# Fitting a helical minibinder to an S4 domain protein

How can a helix satisfy a surface that mixes nonpolar side chains, charged groups and exposed backbone? Nonpolar patches favor burial, while polar groups that lose their water need new partners. This is the problem posed by the strands and loops of our target, an RNA-binding S4 domain-containing protein from Pseudomonadota.

Target: MRLDRFLCCARIVKTRGQAQDMAESGHVRIDGRAVNKAATPVRIGCVIAFATPGGYVRALRIAALPVRRGPSEEARACYDELIENARAPAPSVDAASARA

Starting minibinder, 68 residues in three helices: QSELEKAFKEFKKEMHERVKDKLSKKEMKEIFNEFDETFEEYKKGKESFLSGRIEMAEIAALYLKKKQ

Folding the sequences together gives this model.
């Protein structure tokens, strides 16, 4: 299954455009390798690590390949969350304004 | 830099909370040593600290996959 289709159908992102952008960003890792192609094949048992907005990182294992973008319960059944939204503040020269 | 070191320290605390009840002390020591190595490599040639954190999350996830 294509990486971008998985990201959309499993509701990791909201739109196909966002799925393609994430897959091509160079910030998705699969089974120990960084990838940058939307068509990268994924299969059951793959570990996928990526970032979400706000500087959070996630890692999941594919449990099933969705055939469609269905409701949230169907989507959540397609993966196991191994690392749940781990946050680190981005380094910033604006630390003073963030505190003000 | 100091801000980067602080951000990495906070990320390690977040990761510790995610794995402390799921991995042995030996396994936690192993992944945190790998986190330190990954951070040093990213400091040397870095495109982004985000890429390093994604790699660290992947490292931890691969250990957790073995347990489950």
């Amino acid at each position: 299954m294509r990486l971008d289709r998985f990201l959309c159908c499993a509701r990791i992102v909201k739109t196909r455009g966002q799925a393609q952008d994430m897959a091509e960003s160079g910030h998705v890792r699969i089974d120990g390798r960084a990838v940058n192609k939307a068509a990268t094949p994924v299969r059951i048992g793959c570990v996928i690590a990526f970032a979400t907005p706000g500087g959070y990182v996630r890692a999941l294992r594919i449990a099933a390949l969705p055939v469609r973008r269905g409701p949230s319960e169907e989507a959540r059944a397609c993966y196991d969350e191994l690392i749940e939204n781990a946050r680190a503040p981005a380094p910033s020269v604006d630390a003073a304004s963030a505190r003000a | 830099q100091s801000e980067l070191e602080k951000a990495f320290k906070e990320f390690k605390k977040e990761m510790h909370e995610r794995v402390k009840d799921k991995l042995s002390k030996k396994e936690m020591k192993e992944i945190f040593n790998e986190f330190d190595e990954t951070f040093e490599e990213y400091k040397k040639g870095k495109e982004s600290f985000l890429s390093g954190r994604i790699e660290m999350a992947e490292i931890a996830a691969l250990y957790l996959k073995k347990k489950q």

Every structure and outcome here comes from computation, with nothing measured at the bench. Each variant is compared with the parent, the best design so far. Residues belong to the binder unless marked as the target's.

## Glu55Pro/Glu58Ser

What happens when two helix 3 glutamates become proline and serine?

Prediction: The variant scores far below the parent. Glu58 forms a salt bridge with target Arg29 and hydrogen bonds to the backbone of target Asp31 and Gly32; of these bonds, serine keeps only the last. Pro55 still touches target Arg29, but proline can distort a helix, so either edit may be responsible.

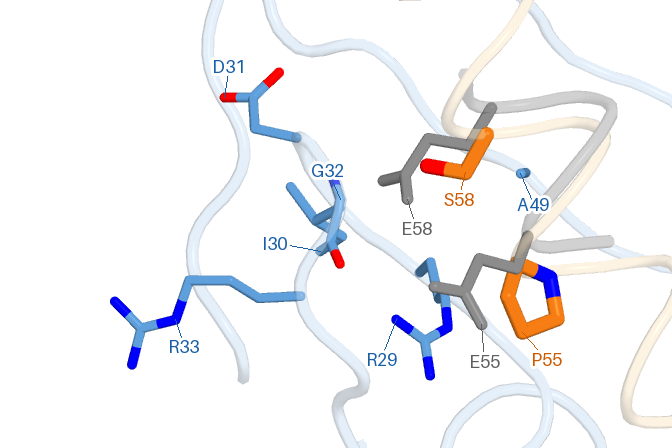
Glu55Pro/Glu58Ser near target Arg29, Asp31 and Gly32, with old side chains gray, new ones orange and target residues blue. These views use one predicted model apiece and draw its polar contacts as dashes; some don't hold up in repeat predictions, and the text doesn't count them.

## Ile54Trp

What does tryptophan do at position 54 of helix 3?

Prediction: Predicted affinity decreases sharply. Ile54 nestles among target His27, Arg29, Ala49, Phe50, Ala51 and Val57. With tryptophan, no reliable binding arrangement emerges, plausibly because the indole is too large for that space.

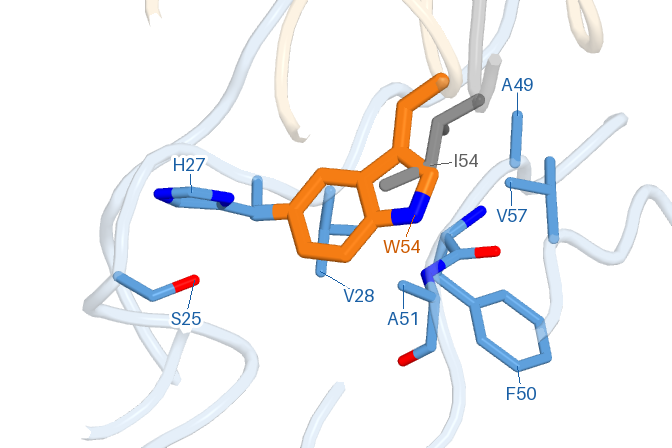
Ile54Trp near target His27, Ala49, Phe50 and Ala51.

## Ile54Ala/Gln68Tyr

And alanine there, with tyrosine at the binder's C-terminus?

Prediction: This is expected to be a much weaker binder. Again the complex cannot be placed with confidence. Alanine probably leaves the space of Ile54 underfilled, although Tyr68 may contribute.

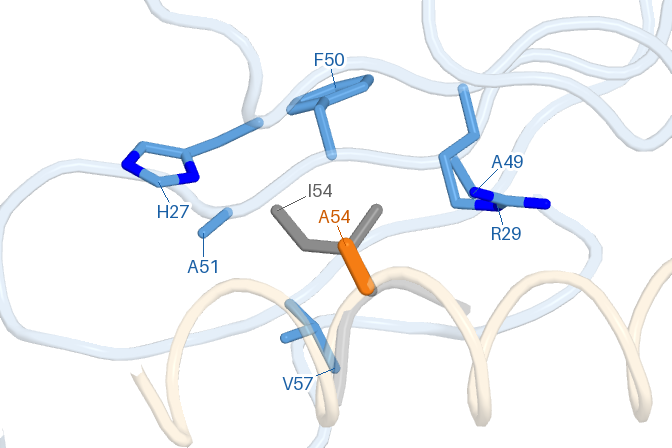
Ile54Ala near target His27, Arg29, Ala49 and Val57.

## Arg18Tyr/Lys65Phe

Suppose aromatic rings replace positive charges on helices 1 and 3?

Prediction: The variant underperforms badly in silico. Arg18 hydrogen bonds to the backbone of target Glu84 and Asn85, whereas tyrosine bonds to that of target Leu82. Phe65 still lies against target Val47 and Arg61 but loses lysine's bond to the backbone of target Gly45. Either change in bonding could matter.

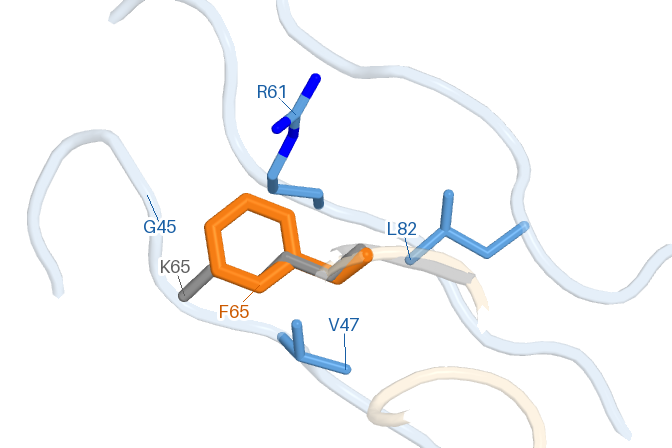
Lys65Phe near target Gly45, Val47 and Arg61.

## Arg18Lys/Lys25Glu/Arg53Gln

How does one polar substitution in each helix play out?

Prediction: The variant scores about level with the parent, which stays. Lys18 keeps the backbone bond to target Glu84 but not Asn85. Gln53 gives up arginine's backbone bonds to target Gly55 and Ala88, and position 25 makes no lasting contact. The edits may be individually mild or may offset one another.

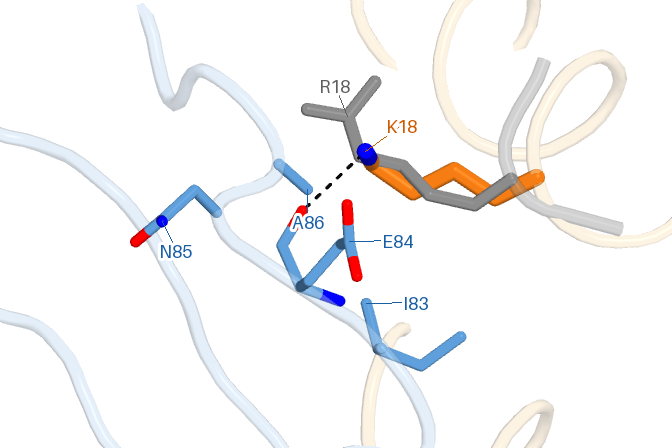
Arg18Lys near target Glu84, Asn85 and Ala86.

## Ser48Phe/Gln68Ser

What follows from enlarging one loop residue and shrinking another?

Prediction: Predicted affinity decreases steeply. Both original residues only graze the target. Phe48 finds no stable partner, while Ser68 gains a hydrogen bond to target Arg61. Leu50 shifts from target Ala51 to His27, and Arg53 loses its bond to target Gly55, so the cost may lie in a disturbed start of helix 3.

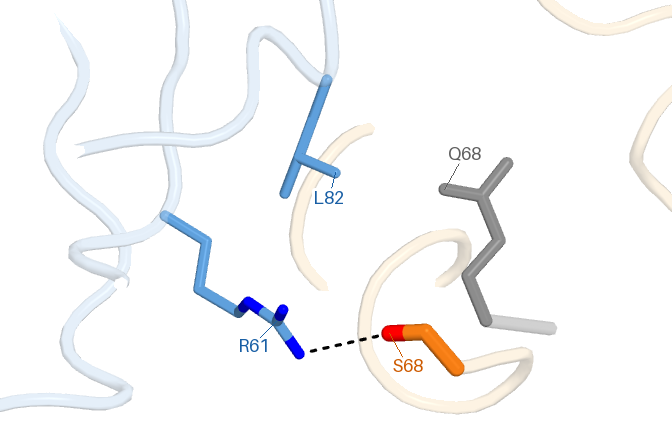
Gln68Ser near target Arg61 and Leu82.

## Ala57Phe/Leu64Tyr

What about two new aromatic rings along helix 3?

Prediction: The pair scores well below the parent. Phe57 keeps alanine's contact with target Val57 and adds target Ile83, which position 64 loses. Meanwhile Phe11 parts from target Val57 and Ala88, suggesting that the added bulk displaces helix 1.

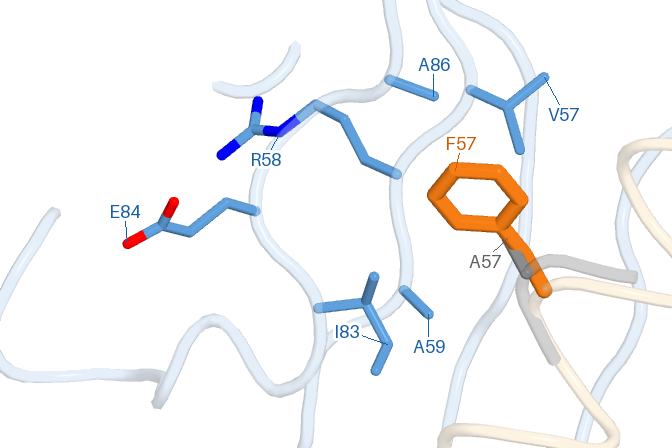
Ala57Phe near target Val57 and Ile83.

## Ile54Val/Glu58Arg

What if position 54 loses a carbon and position 58 reverses charge?

Prediction: The variant is expected to be a weaker binder. Valine no longer reaches target His27 or Val57, and Arg58 forfeits the salt bridge to target Arg29 and the bond to target Gly32. Glu47 and Glu55 now pair with target Arg29, perhaps cushioning the loss.

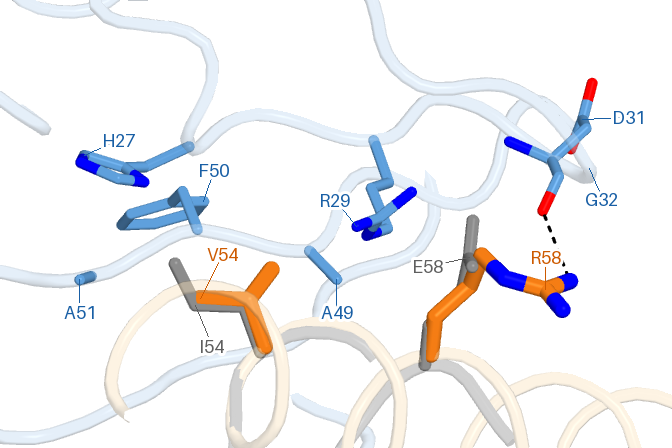
Ile54Val/Glu58Arg near target His27, Arg29 and Gly32.

## Arg53Gln

How does glutamine at position 53 fare alone?

Prediction: Predicted affinity increases, and this variant becomes the parent. Gln53 stays against target Ala88 and trades backbone bonds to target Gly55 and Ala88 for one to target Pro89. Ala7 also meets that proline, and Glu14 bonds to the backbone of target Arg87. The shorter side chain may let this target loop settle against helix 1. By inference, Arg18Lys, Lys25Glu or both mask this gain in the earlier triple edit.

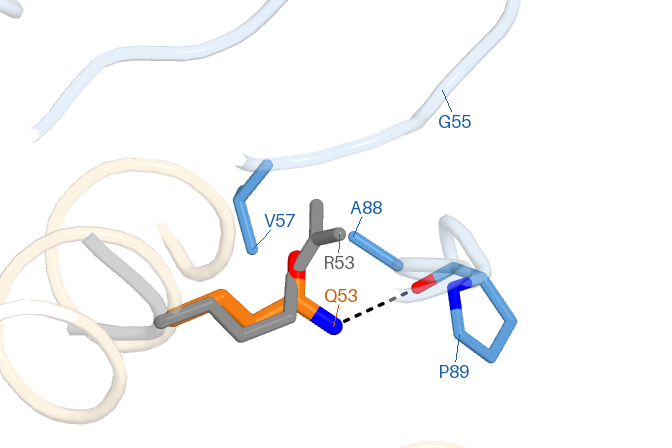
Arg53Gln near target Gly55, Ala88 and Pro89.

## Arg18Trp/Leu62Met

What do tryptophan on helix 1 and methionine on helix 3 bring?

Prediction: The variant falls far below its parent in silico. Met62 touches target Val47 just as leucine does. Trp18 spreads across target residues Leu82 to Asn85 but replaces arginine's backbone bonds with one to target Leu82, while Leu4 and Phe11 lose contacts. Broader packing here apparently does not repay those losses.

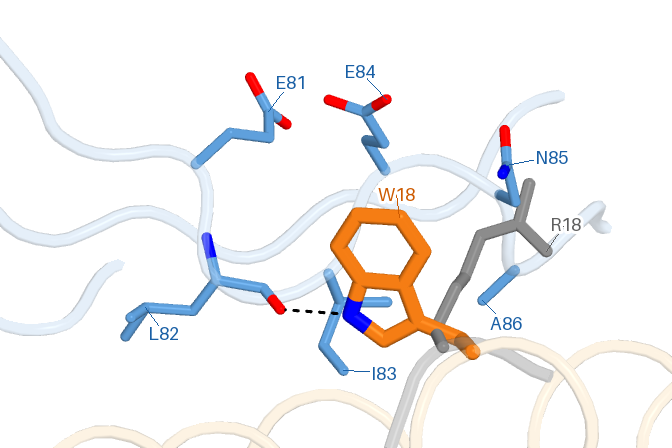
Arg18Trp near target Leu82, Ile83, Glu84 and Asn85.

## Glu3Pro/Tyr63Lys

Now consider proline early in helix 1 and lysine in helix 3: which way does the design move?

Prediction: It outperforms the parent in silico, and both edits carry forward. Position 3 exchanges hydrogen bonds to target Ser92 for packing against target Val93, and a helix's first turn generally accommodates proline. Position 63 has no persistent target contact before or after. Neither edit is tested alone, so the credit stays unassigned.

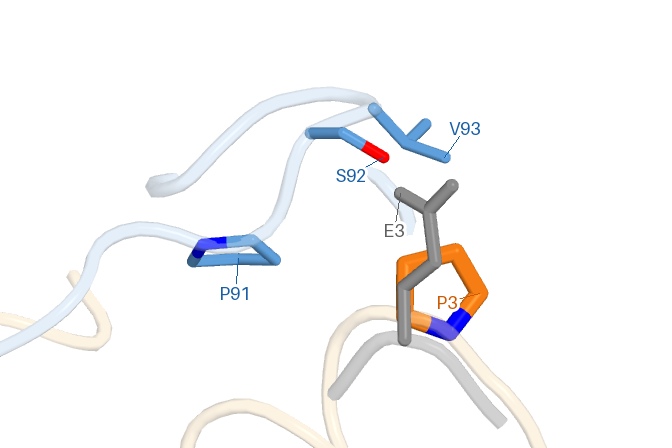
Glu3Pro near target Pro91, Ser92 and Val93.

## Arg18Leu

What happens with leucine at position 18 as the only edit?

Prediction: A much weaker binder is expected. Leucine touches target Glu84 and Ala86, but its side chain cannot hydrogen bond to the backbone of target Glu84 and Asn85. Leu4, Ala7 and Phe11 also lose contacts, suggesting that arginine's bonds help position the whole of helix 1.

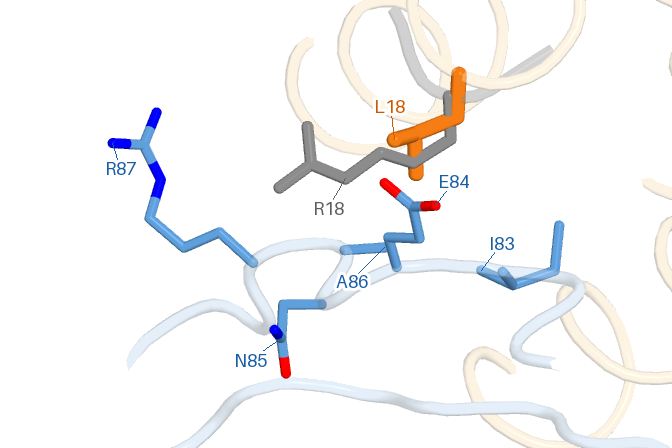
Arg18Leu near target Glu84, Asn85 and Ala86.

## Asp21Asn/Leu64Ile/Lys67Asn

What comes of neutralizing a loop aspartate and a helix 3 lysine while swapping leucine for its isomer?

Prediction: The variant scores above the parent and takes its place. Ile64 keeps leucine's contact with target Leu82, and positions 21 and 67 still have no regular target partner. The gains appear elsewhere: Lys22 bonds to the backbone of target Leu82, Glu14 meets target Ala86, and Arg18 rests on target Glu84. The benefit may be indirect and cannot be traced to one edit.

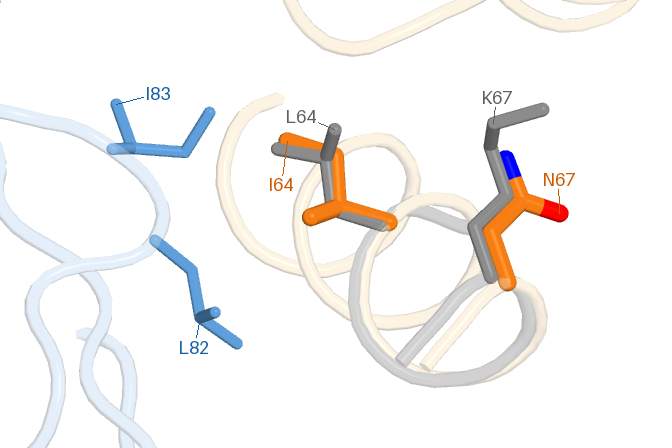
Leu64Ile/Lys67Asn with target Leu82 and Ile83.

## Arg18Leu/Val19Ile/Glu47Leu

How does Leu18 behave alongside a larger neighbor and a nonpolar loop residue?

Prediction: Predicted affinity decreases greatly. Position 19 only brushes target Ile83 either way, and position 47 remains unengaged. The backbone bonds from Arg18 vanish, as do those from Glu14 and Gln53. Given its effect alone, Arg18Leu is the likeliest cause.

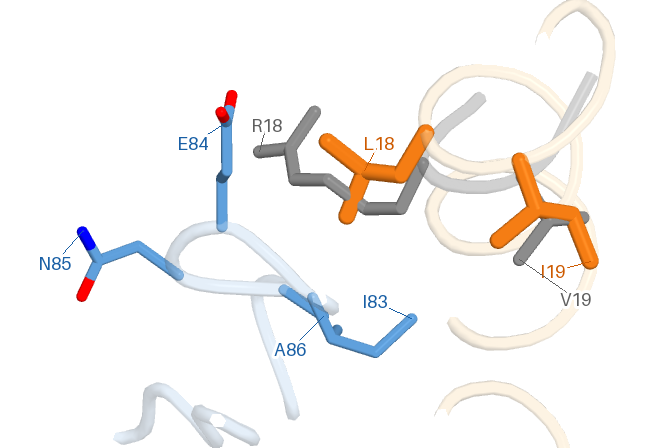
Arg18Leu/Val19Ile near target Ile83, Glu84 and Ala86.

## Glu10Val/Ala57Ile

What do β-branched side chains do at these positions in helices 1 and 3?

Prediction: The design underperforms by a wide margin in silico. Val10 loses glutamate's faint contact with target Arg87 and Pro89. Ile57 reaches beyond target Val57 to Ala59 and Ile83, but Phe11 leaves target Val57, and Leu4 and Ala7 leave target Pro91. As with Phe57, crowding is plausible, though neither variant isolates it.

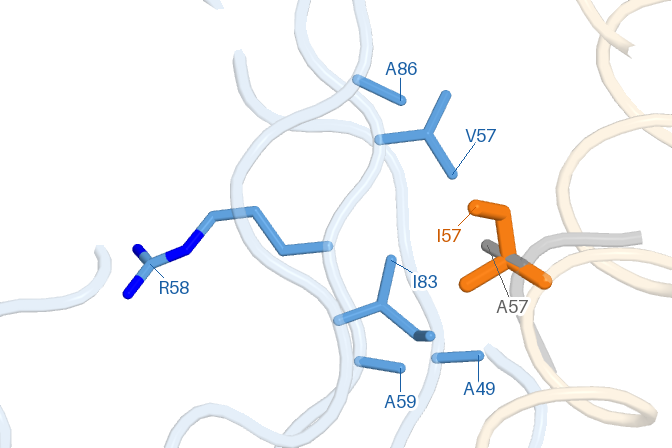
Ala57Ile near target Val57, Ala59 and Ile83.

## Lys13Glu

Does reversing this charge on helix 1 matter?

Prediction: Predicted affinity is essentially unchanged, and the parent is retained. Neither side chain holds a contact with the target, which probably explains the indifference.

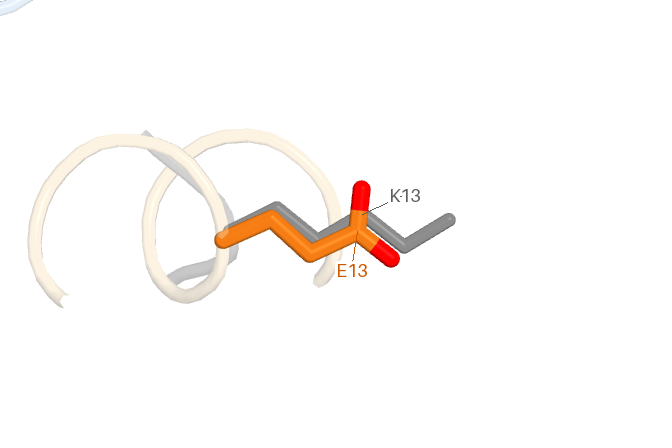
Lys13Glu, with no target residue near enough to draw.

## Met28Leu/Glu55Pro

What results from leucine in helix 2 together with proline in helix 3?

Prediction: The variant scores far below the parent. Position 28 stays off the interface, and Pro55 still touches target Arg29, so the local contacts explain little. Arg18 picks up target Tyr56 and Val57 while Leu4, Ala7 and Phe11 lose contacts. A proline-induced distortion would fit both Pro55 variants, although each carries a second edit.

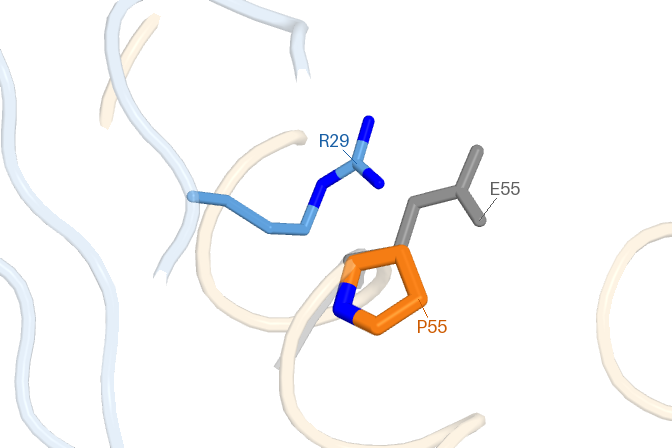
Glu55Pro near target Arg29.

## What does this target want from a binder?

The best design carries Glu3Pro/Asp21Asn/Arg53Gln/Tyr63Lys/Leu64Ile/Lys67Asn. It is expected to be a much stronger binder than the starting design, and its interface is modelled with confidence.

Final sequence: QSPLEKAFKEFKKEMHERVKNKLSKKEMKEIFNEFDETFEEYKKGKESFLSGQIEMAEIAALKIKKNQ

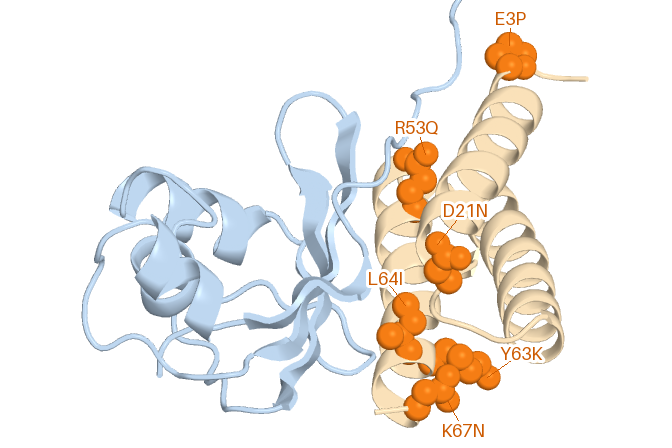
The final complex, with the target pale blue, the binder pale orange and side chains that differ from the start as orange spheres.

Along the target's strands, the predictions favor closely fitted nonpolar side chains on helix 3: isoleucine at 54 against target Ala49 to Ala51, a small residue at 57 against target Val57, and aliphatic residues at 60, 61, 62 and 64 over target Val47, Leu82 and Ile83. Charged residues complete this face, with Glu58 pairing with target Arg29 and Lys65 bonding to the backbone of target Gly45.

Along the target's C-terminal stretch, they favor side chains that hydrogen bond to backbone. Arginine at 18 and glutamine at 53 have the support of single edits, and Glu14 and Lys22 add further bonds. Leu4, Ala7, Phe11 and Phe49 supply nonpolar cover around target Pro89 and Pro91.

The predictions disfavor resizing Ile54 or placing a nonpolar or aromatic residue at 18. On the less direct evidence of combined edits, they also disfavor bulk at 57, proline at 55 and loss of the acid at 58. A new contact at an edited position is best weighed against what the rest of the interface gives up.